Student: What surface does this minibinder cover on its target, a bacterial DUF924 domain-containing protein?

The target sequence is: MADSHPQARQVLDYWFTQLTPKDWFRKSDALDGQLRERFAARLEQALACELWEWRASVGGRLAEILLLDQFARNIHRDTPRAFSGDNLALALSQQAVTLGDLDCLPLAWQPFAIMPWMHSESLRIHEHAEQLFARPGLEHTLRYEHLHADIVRRFGRYPHRNAILGRESTPEEIAFLGQPGSSF

The 66-residue starting binder is: DDDDDDDDEDERQARKLPNAVEMLYFMKERYDRRVARNPGMSDAEKDRLFDRMLDRVLAAFEEAQQ

This is the structural model for those sequences.
Amino acid sequence: MADSHPQARQVLDYWFTQLTPKDWFRKSDALDGQLRERFAARLEQALACELWEWRASVGGRLAEILLLDQFARNIHRDTPRAFSGDNLALALSQQAVTLGDLDCLPLAWQPFAIMPWMHSESLRIHEHAEQLFARPGLEHTLRYEHLHADIVRRFGRYPHRNAILGRESTPEEIAFLGQPGSSF
Amino acid sequence: DDDDDDDDEDERQARKLPNAVEMLYFMKERYDRRVARNPGMSDAEKDRLFDRMLDRVLAAFEEAQQ
């Protein structure tokens, strides 16, 4: 992604080259601290919509999505602010899809460009997301999208976020939260 | 024991996966199944299982990608 804004390239390099796949899935206080130290100021700019210049390139759009969708979850873990960029990341992802960005990205990077669709609490978004994740080489990611869509179809939201967001759980959600695999 | 057979199968399948995100979601799916089959596991036991499965699946995947 050589045509990307230099600071967007730093985001892409950190996430895809400096980190390992284990870093993406395993909770780590050390990683959260590193992301906070290096990228908290960039995340605040992204949340304020100040990074529009990044949107001129495929790599820049993906880097902004990563800040809002992935880095926010590390930097603001277990707080409502972890989810504060989700709607903007989704809108950027929708634009990226329309522009054909997925066809310009390495297969390993494609899930991150559309992950905001999986993180949405909108059933209508999930109805379209299942088709997006049905790309060749994303078969296991698609199965996870189906699981997410089923939760939203049943409850209209992710019950495991209720406590973090100060949302009162319904009796049906409380029963669901007591089951194995209810948290993602 | 039976856990070793499951680990060997998970490693074999992980070697065929096309990228790291697919490997991670494959591993998570396999982990969820083992937890569901063993409802008496403590949180500490679940964490150790997750780490063991992730380490084994990731190592097999990375070896195959070299």

Tutor: It covers a largely hydrophobic patch that includes target P21, W24, F25, P111, F112 and M115. Beside this, the target's G137 to T141 stretch runs from a loop into a helix, and its K22, R26 and R143 offer positive charges. The binder mainly uses helix 2, along with the preceding loop and helix 3. All structures here are computed, and each effect on binding reflects a calculated interface score rather than a measurement.

Student: With the starting binder as the parent sequence, what does A20T do?

Tutor: It ranks lower. Binder A20, early in helix 2, rests against target P21. Threonine keeps that contact and also reaches target W24, so the contacts don't explain the decline. Its branched, polar side chain may suit the helix less well.

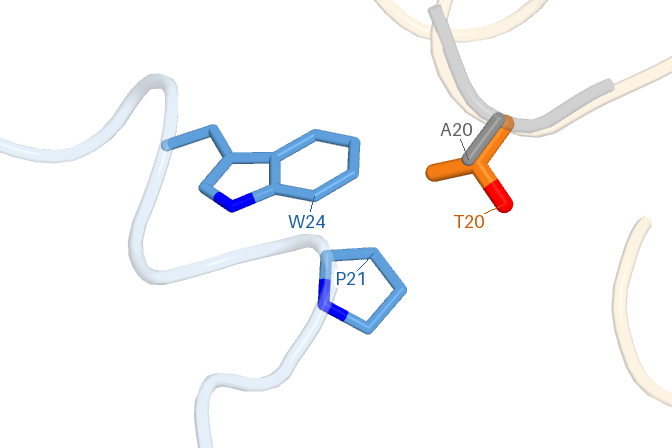
Binder mutation A20T, with the old side chain in gray, the new one in orange, and target P21 and W24 in blue. These views use one predicted model apiece and draw its polar contacts as dashes; only those that persist from model to model count as bonds in the text.

Student: What about E22K, also in helix 2?

Tutor: Predicted affinity decreases sharply. Binder E22 hydrogen-bonds to the backbone of target E139, H140 and T141, and to the T141 side chain. With lysine, the binder cannot be placed with confidence. The first turn of a helix exposes backbone NH groups, which a carboxylate can accept bonds from and lysine cannot. That probably outweighs any attraction to target E139.

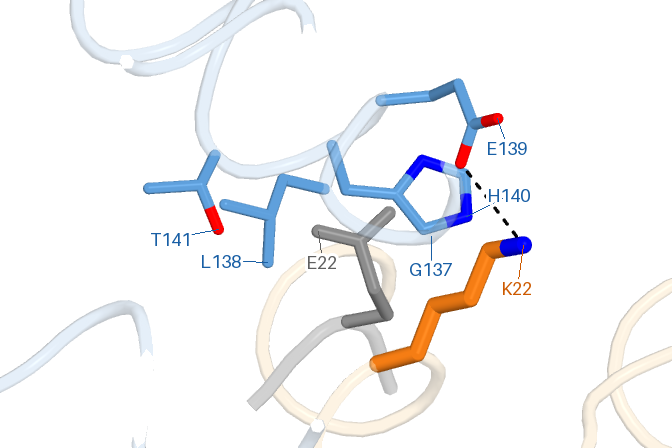
Binder mutation E22K with target G137, L138, E139, H140 and T141.

Student: How does L17Y+E29L+D55E fare?

Tutor: This candidate is inferior by the score. In the binder's loop, Y17 gains a hydrogen bond to target H140, which L17 only grazes. However, binder L29 trades a salt bridge with target R143 for packing against R143 and Y144, and binder E55 lacks the bridge D55 makes to target K22. Binder L24 also loses target W24. The missing charge pairs are plausible causes, though no mutation is isolated.

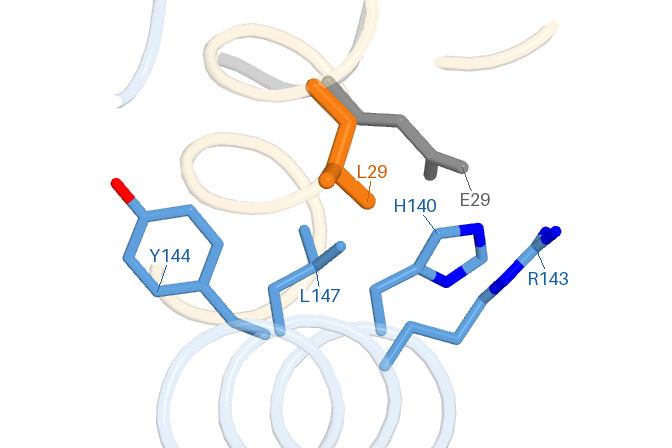
Binder mutation E29L with target H140, R143, Y144 and L147.

Student: And D55I alone, in helix 3?

Tutor: It is expected to hurt. The salt bridge to target K22 disappears, and isoleucine finds no lasting contact in its place. This suggests that the charge pair is useful, in keeping with the previous candidate.

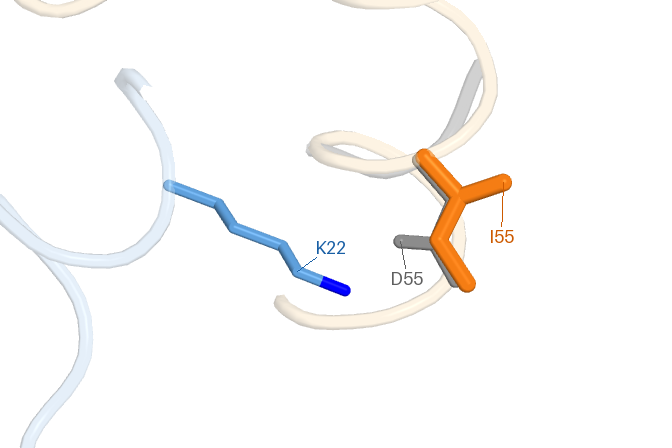
Binder mutation D55I with target K22.

Student: What happens with E22L+Y25W+F26Y?

Tutor: It ranks far lower, and no reliable binding arrangement emerges. In the parent sequence, binder Y25 nestles among target F25, M115, H140, T141 and Y144, while binder F26 leans on H140. Leucine cannot make the side-chain hydrogen bonds of binder E22, and tryptophan may crowd its neighbors, but the effects cannot be separated.

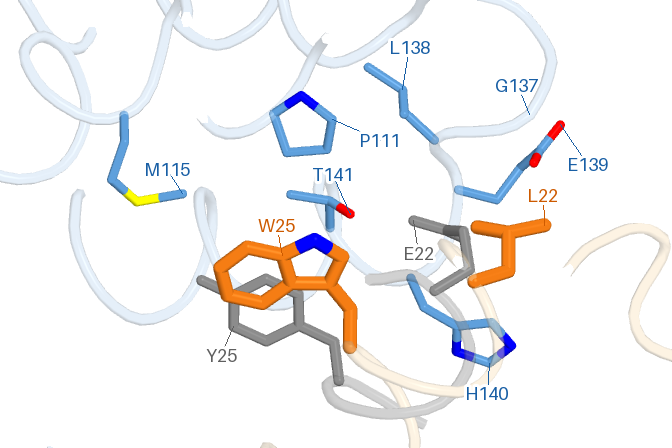
Binder mutations E22L and Y25W with target P111, M115 and G137 to T141.

Student: How does E22T compare?

Tutor: It is predicted to destabilize the complex greatly, and the binder's placement becomes uncertain. Threonine can form hydrogen bonds, but it is short and neutral. It presumably cannot engage target E139, H140 and T141 together as glutamate does, so polarity alone seems insufficient.

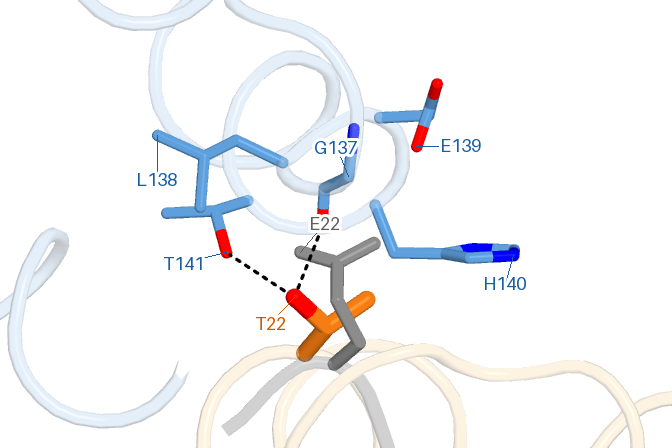
Binder mutation E22T beside the target stretch from G137 to T141.

Student: What comes of N19S+Y25R+F26Y?

Tutor: Predicted affinity decreases steeply, with no trustworthy structure to show new contacts. In the parent sequence, loop residue N19 touches target A108, and both aromatic residues touch target H140. Arginine at binder position 25 would bring a charge into mostly hydrophobic surroundings. That is a reasonable suspect, though the other mutations may contribute.

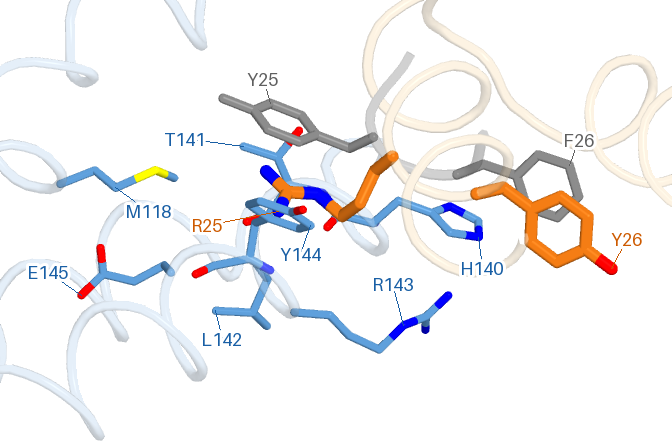
Binder mutations Y25R and F26Y, laid onto the parent sequence's pose, with target M118 and H140 to E145.

Student: And P18T+N19V+E29Y?

Tutor: This candidate is far inferior by the score. Before the change, binder P18 lies against target L107 and G137, binder N19 against target A108, and binder E29 pairs with target R143. Afterward, the docking is too uncertain to read. Replacing proline could loosen the loop, and tyrosine cannot keep the salt bridge, but either explanation is an inference.

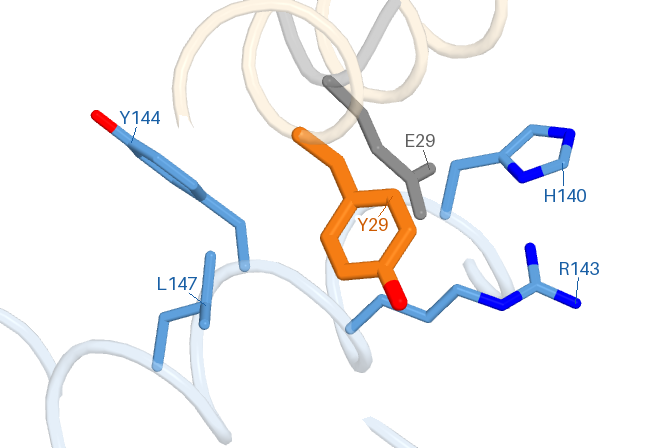
Binder mutation E29Y with target H140, R143, Y144 and L147.

Student: Where does Y25V+L54Y+L58V rank?

Tutor: Much lower. Binder V25 still touches target H140 and Y144 but no longer reaches target F25, M115 or T141. In binder helix 3, V58 gives up leucine's contacts with target P21 and K22, while Y54 gains hydrogen bonds to their backbone and loses target R26. Binder K28 also leaves target Y144. The new bonds apparently cannot make up for so much lost packing.

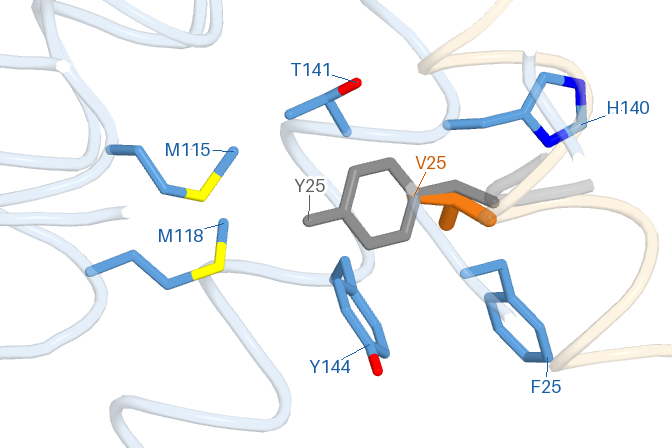
Binder mutation Y25V with target F25, M115, M118, H140, T141 and Y144.

Student: What is the prediction for E22I+L24I+L58F?

Tutor: It is expected to hurt badly, and the binder has no dependable position. In the parent sequence, L24 covers target P21, W24 and F25, and L58 meets target P21 and K22. Reshaping these leucines may matter, but losing the binder's E22 carboxylate could be enough, judging from E22K and E22T.

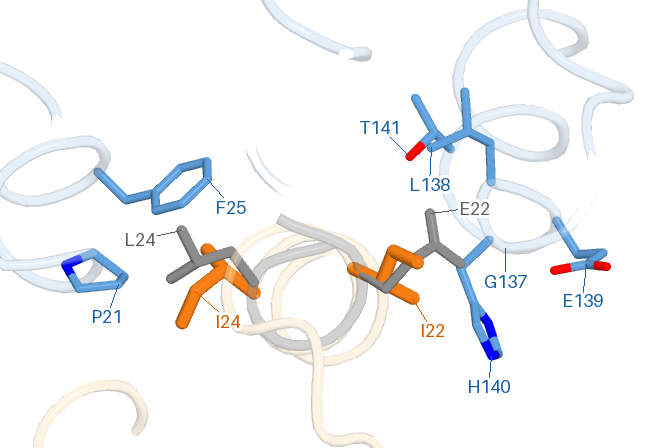
Binder mutations E22I and L24I with target P21, F25 and G137 to T141.

Student: How about F26L+D47Y+D55Q?

Tutor: It ranks far lower, without a credible model of the complex. The binder loses the ring that lies on target H140 and the charge that pairs with target K22. Binder D47, in helix 3, has no steady target contact to lose. The old contacts don't reveal why the drop is so large.

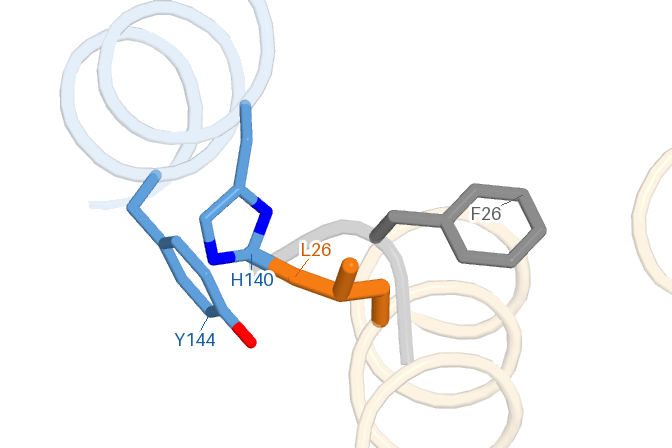
Binder mutation F26L with target H140 and Y144.

Student: What does E22D do?

Tutor: Predicted affinity increases, and this candidate becomes the parent sequence. Aspartate keeps the hydrogen bonds to the backbone of target E139, H140 and T141, and to the T141 side chain. It no longer presses on target G137 or E139, or sits close to E139's negative charge, and binder N19 gains contact with target L107. The shorter acid probably caps the target helix more comfortably, with less flexibility to give up.

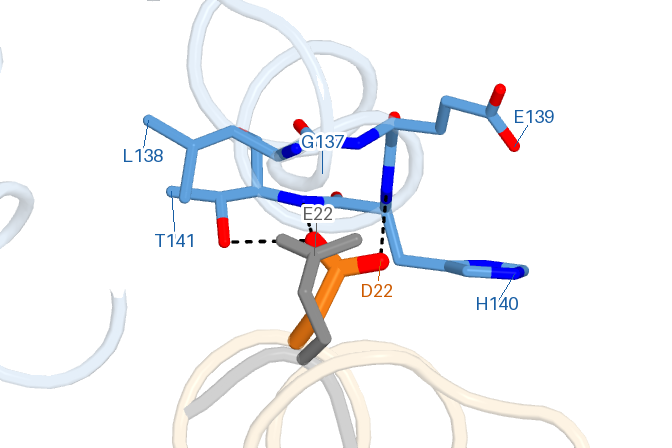
Binder mutation E22D with target G137, L138, E139, H140 and T141.

Student: On that background, what about L17M+N19T+F26Y?

Tutor: It is superior by the score, so all three mutations carry forward. Binder M17 settles against target H140, which leucine only brushes, and binder Y26 keeps a ring there. Binder T19 retains target L107 and A108 but lacks asparagine's hydrogen bond to the target G137 backbone. Binder L24 also loses target W24, and binder R33 nears the like-charged target R143. Fuller packing around H140 may outweigh these costs, though no single mutation can take the credit.

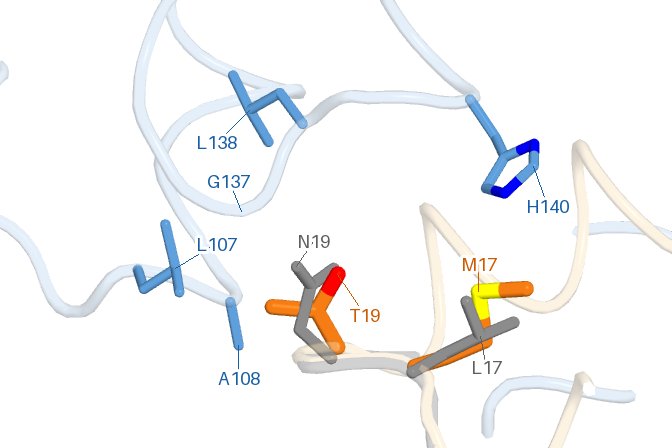
Binder mutations N19T and L17M with target L107, A108, G137, L138 and H140.

Student: How does L24M+Y26F+V57L turn out?

Tutor: It ranks about level, and the parent sequence stays. Binder M24 keeps target F25 but loses P21, binder F26 still meets target H140, and binder position 57 has no steady target contact either way. Target F25 gains contact with binder V21 and loses it with binder Y25. These look like minor trades, and either ring seems acceptable at binder position 26.

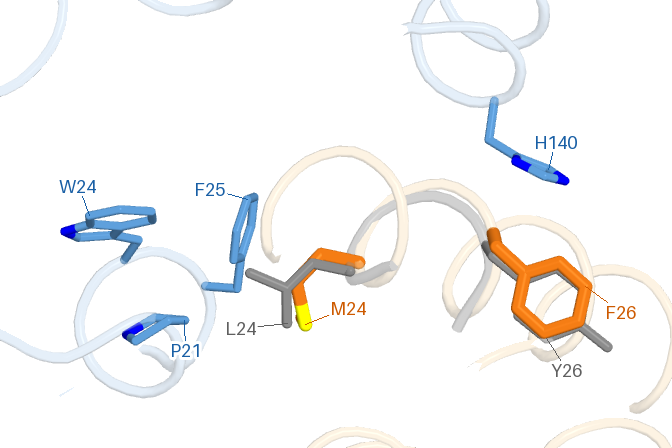
Binder mutations L24M and Y26F with target P21, W24, F25 and H140.

Student: And P18A+M23V+Y25F?

Tutor: This combination is predicted to stabilize the complex and becomes the parent sequence. Binder F25 keeps target F25, M115, T141 and Y144, and exchanges H140 for M118. Without the hydroxyl, the ring may sit better among the target's methionines, although that mutation is not tested alone. Binder A18 only skims the target, and binder position 23 still makes no lasting contact. Elsewhere, binder M27 reaches target F25, and binder T19 bonds to the target G137 backbone while leaving A108. Binder D22 now lies near the charge of target E139, so that proximity appears tolerable.

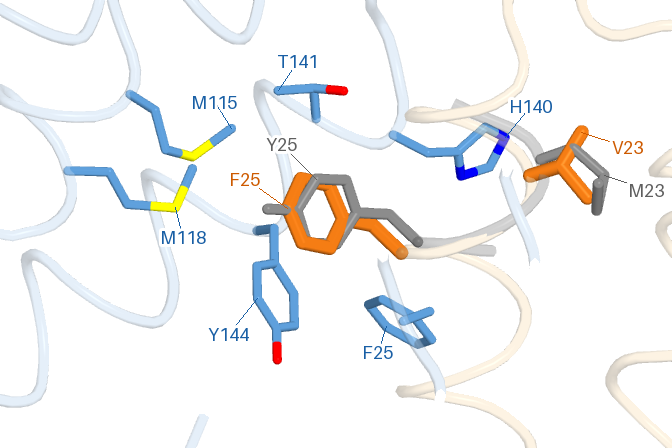
Binder mutations Y25F and M23V with target F25, M115, M118, H140, T141 and Y144.

Student: What is the effect of V21L?

Tutor: Predicted affinity is essentially unchanged, so valine stays. Binder V21, in helix 2, touches target W24, P111 and F112, and leucine keeps only the latter two. Binder F25 gains target H140, while binder T19 loses its bond to target G137 and binder K28 loses target Y144. The extra bulk seems to rearrange contacts without net benefit.

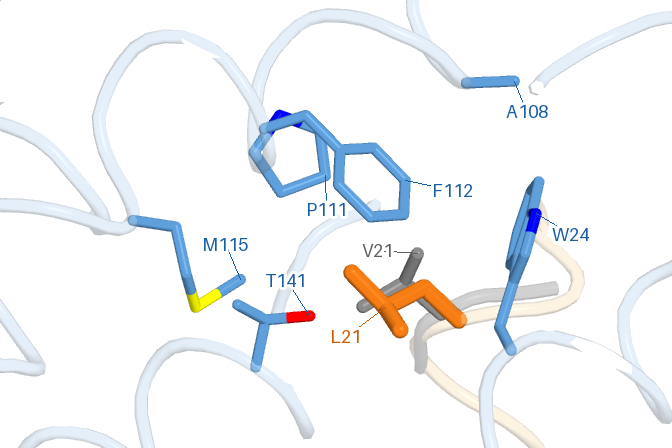
Binder mutation V21L with target W24, A108, P111, F112, M115 and T141.

Student: Which design is best overall?

Tutor: The one carrying L17M+P18A+N19T+E22D+M23V+Y25F+F26Y. It ranks far higher than the start, and its interface is predicted with confidence.

Its sequence is: DDDDDDDDEDERQARKMATAVDVLFYMKERYDRRVARNPGMSDAEKDRLFDRMLDRVLAAFEEAQQ

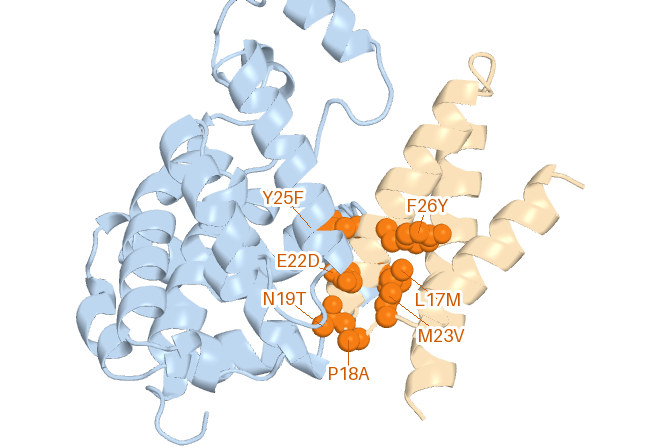
The whole final complex, with the target in pale blue, the binder in pale orange, and side chains that differ from the start as orange spheres.

Student: So what does this target want from a binder?

Tutor: Most clearly, the predictions favor a carboxylate at binder position 22, preferably aspartate, to bond with the backbone of target E139 to T141. They also favor an aromatic ring at binder position 25, phenylalanine in the best design, against target F25, M115, M118 and Y144.

Around that center, they favor methionine at binder position 17 and tyrosine or phenylalanine at 26, both against target H140, though this evidence comes from combined mutations. The best design keeps a small alanine at 20, aliphatic side chains at 21, 24 and 58, and acids at 29 and 55 to pair with target R143 and K22.

The predictions argue against neutral or positive residues at binder position 22, threonine at 20, and breaking the salt bridge at 55. Less directly, they disfavor small or charged residues at 25 and the loss of the acid at 29.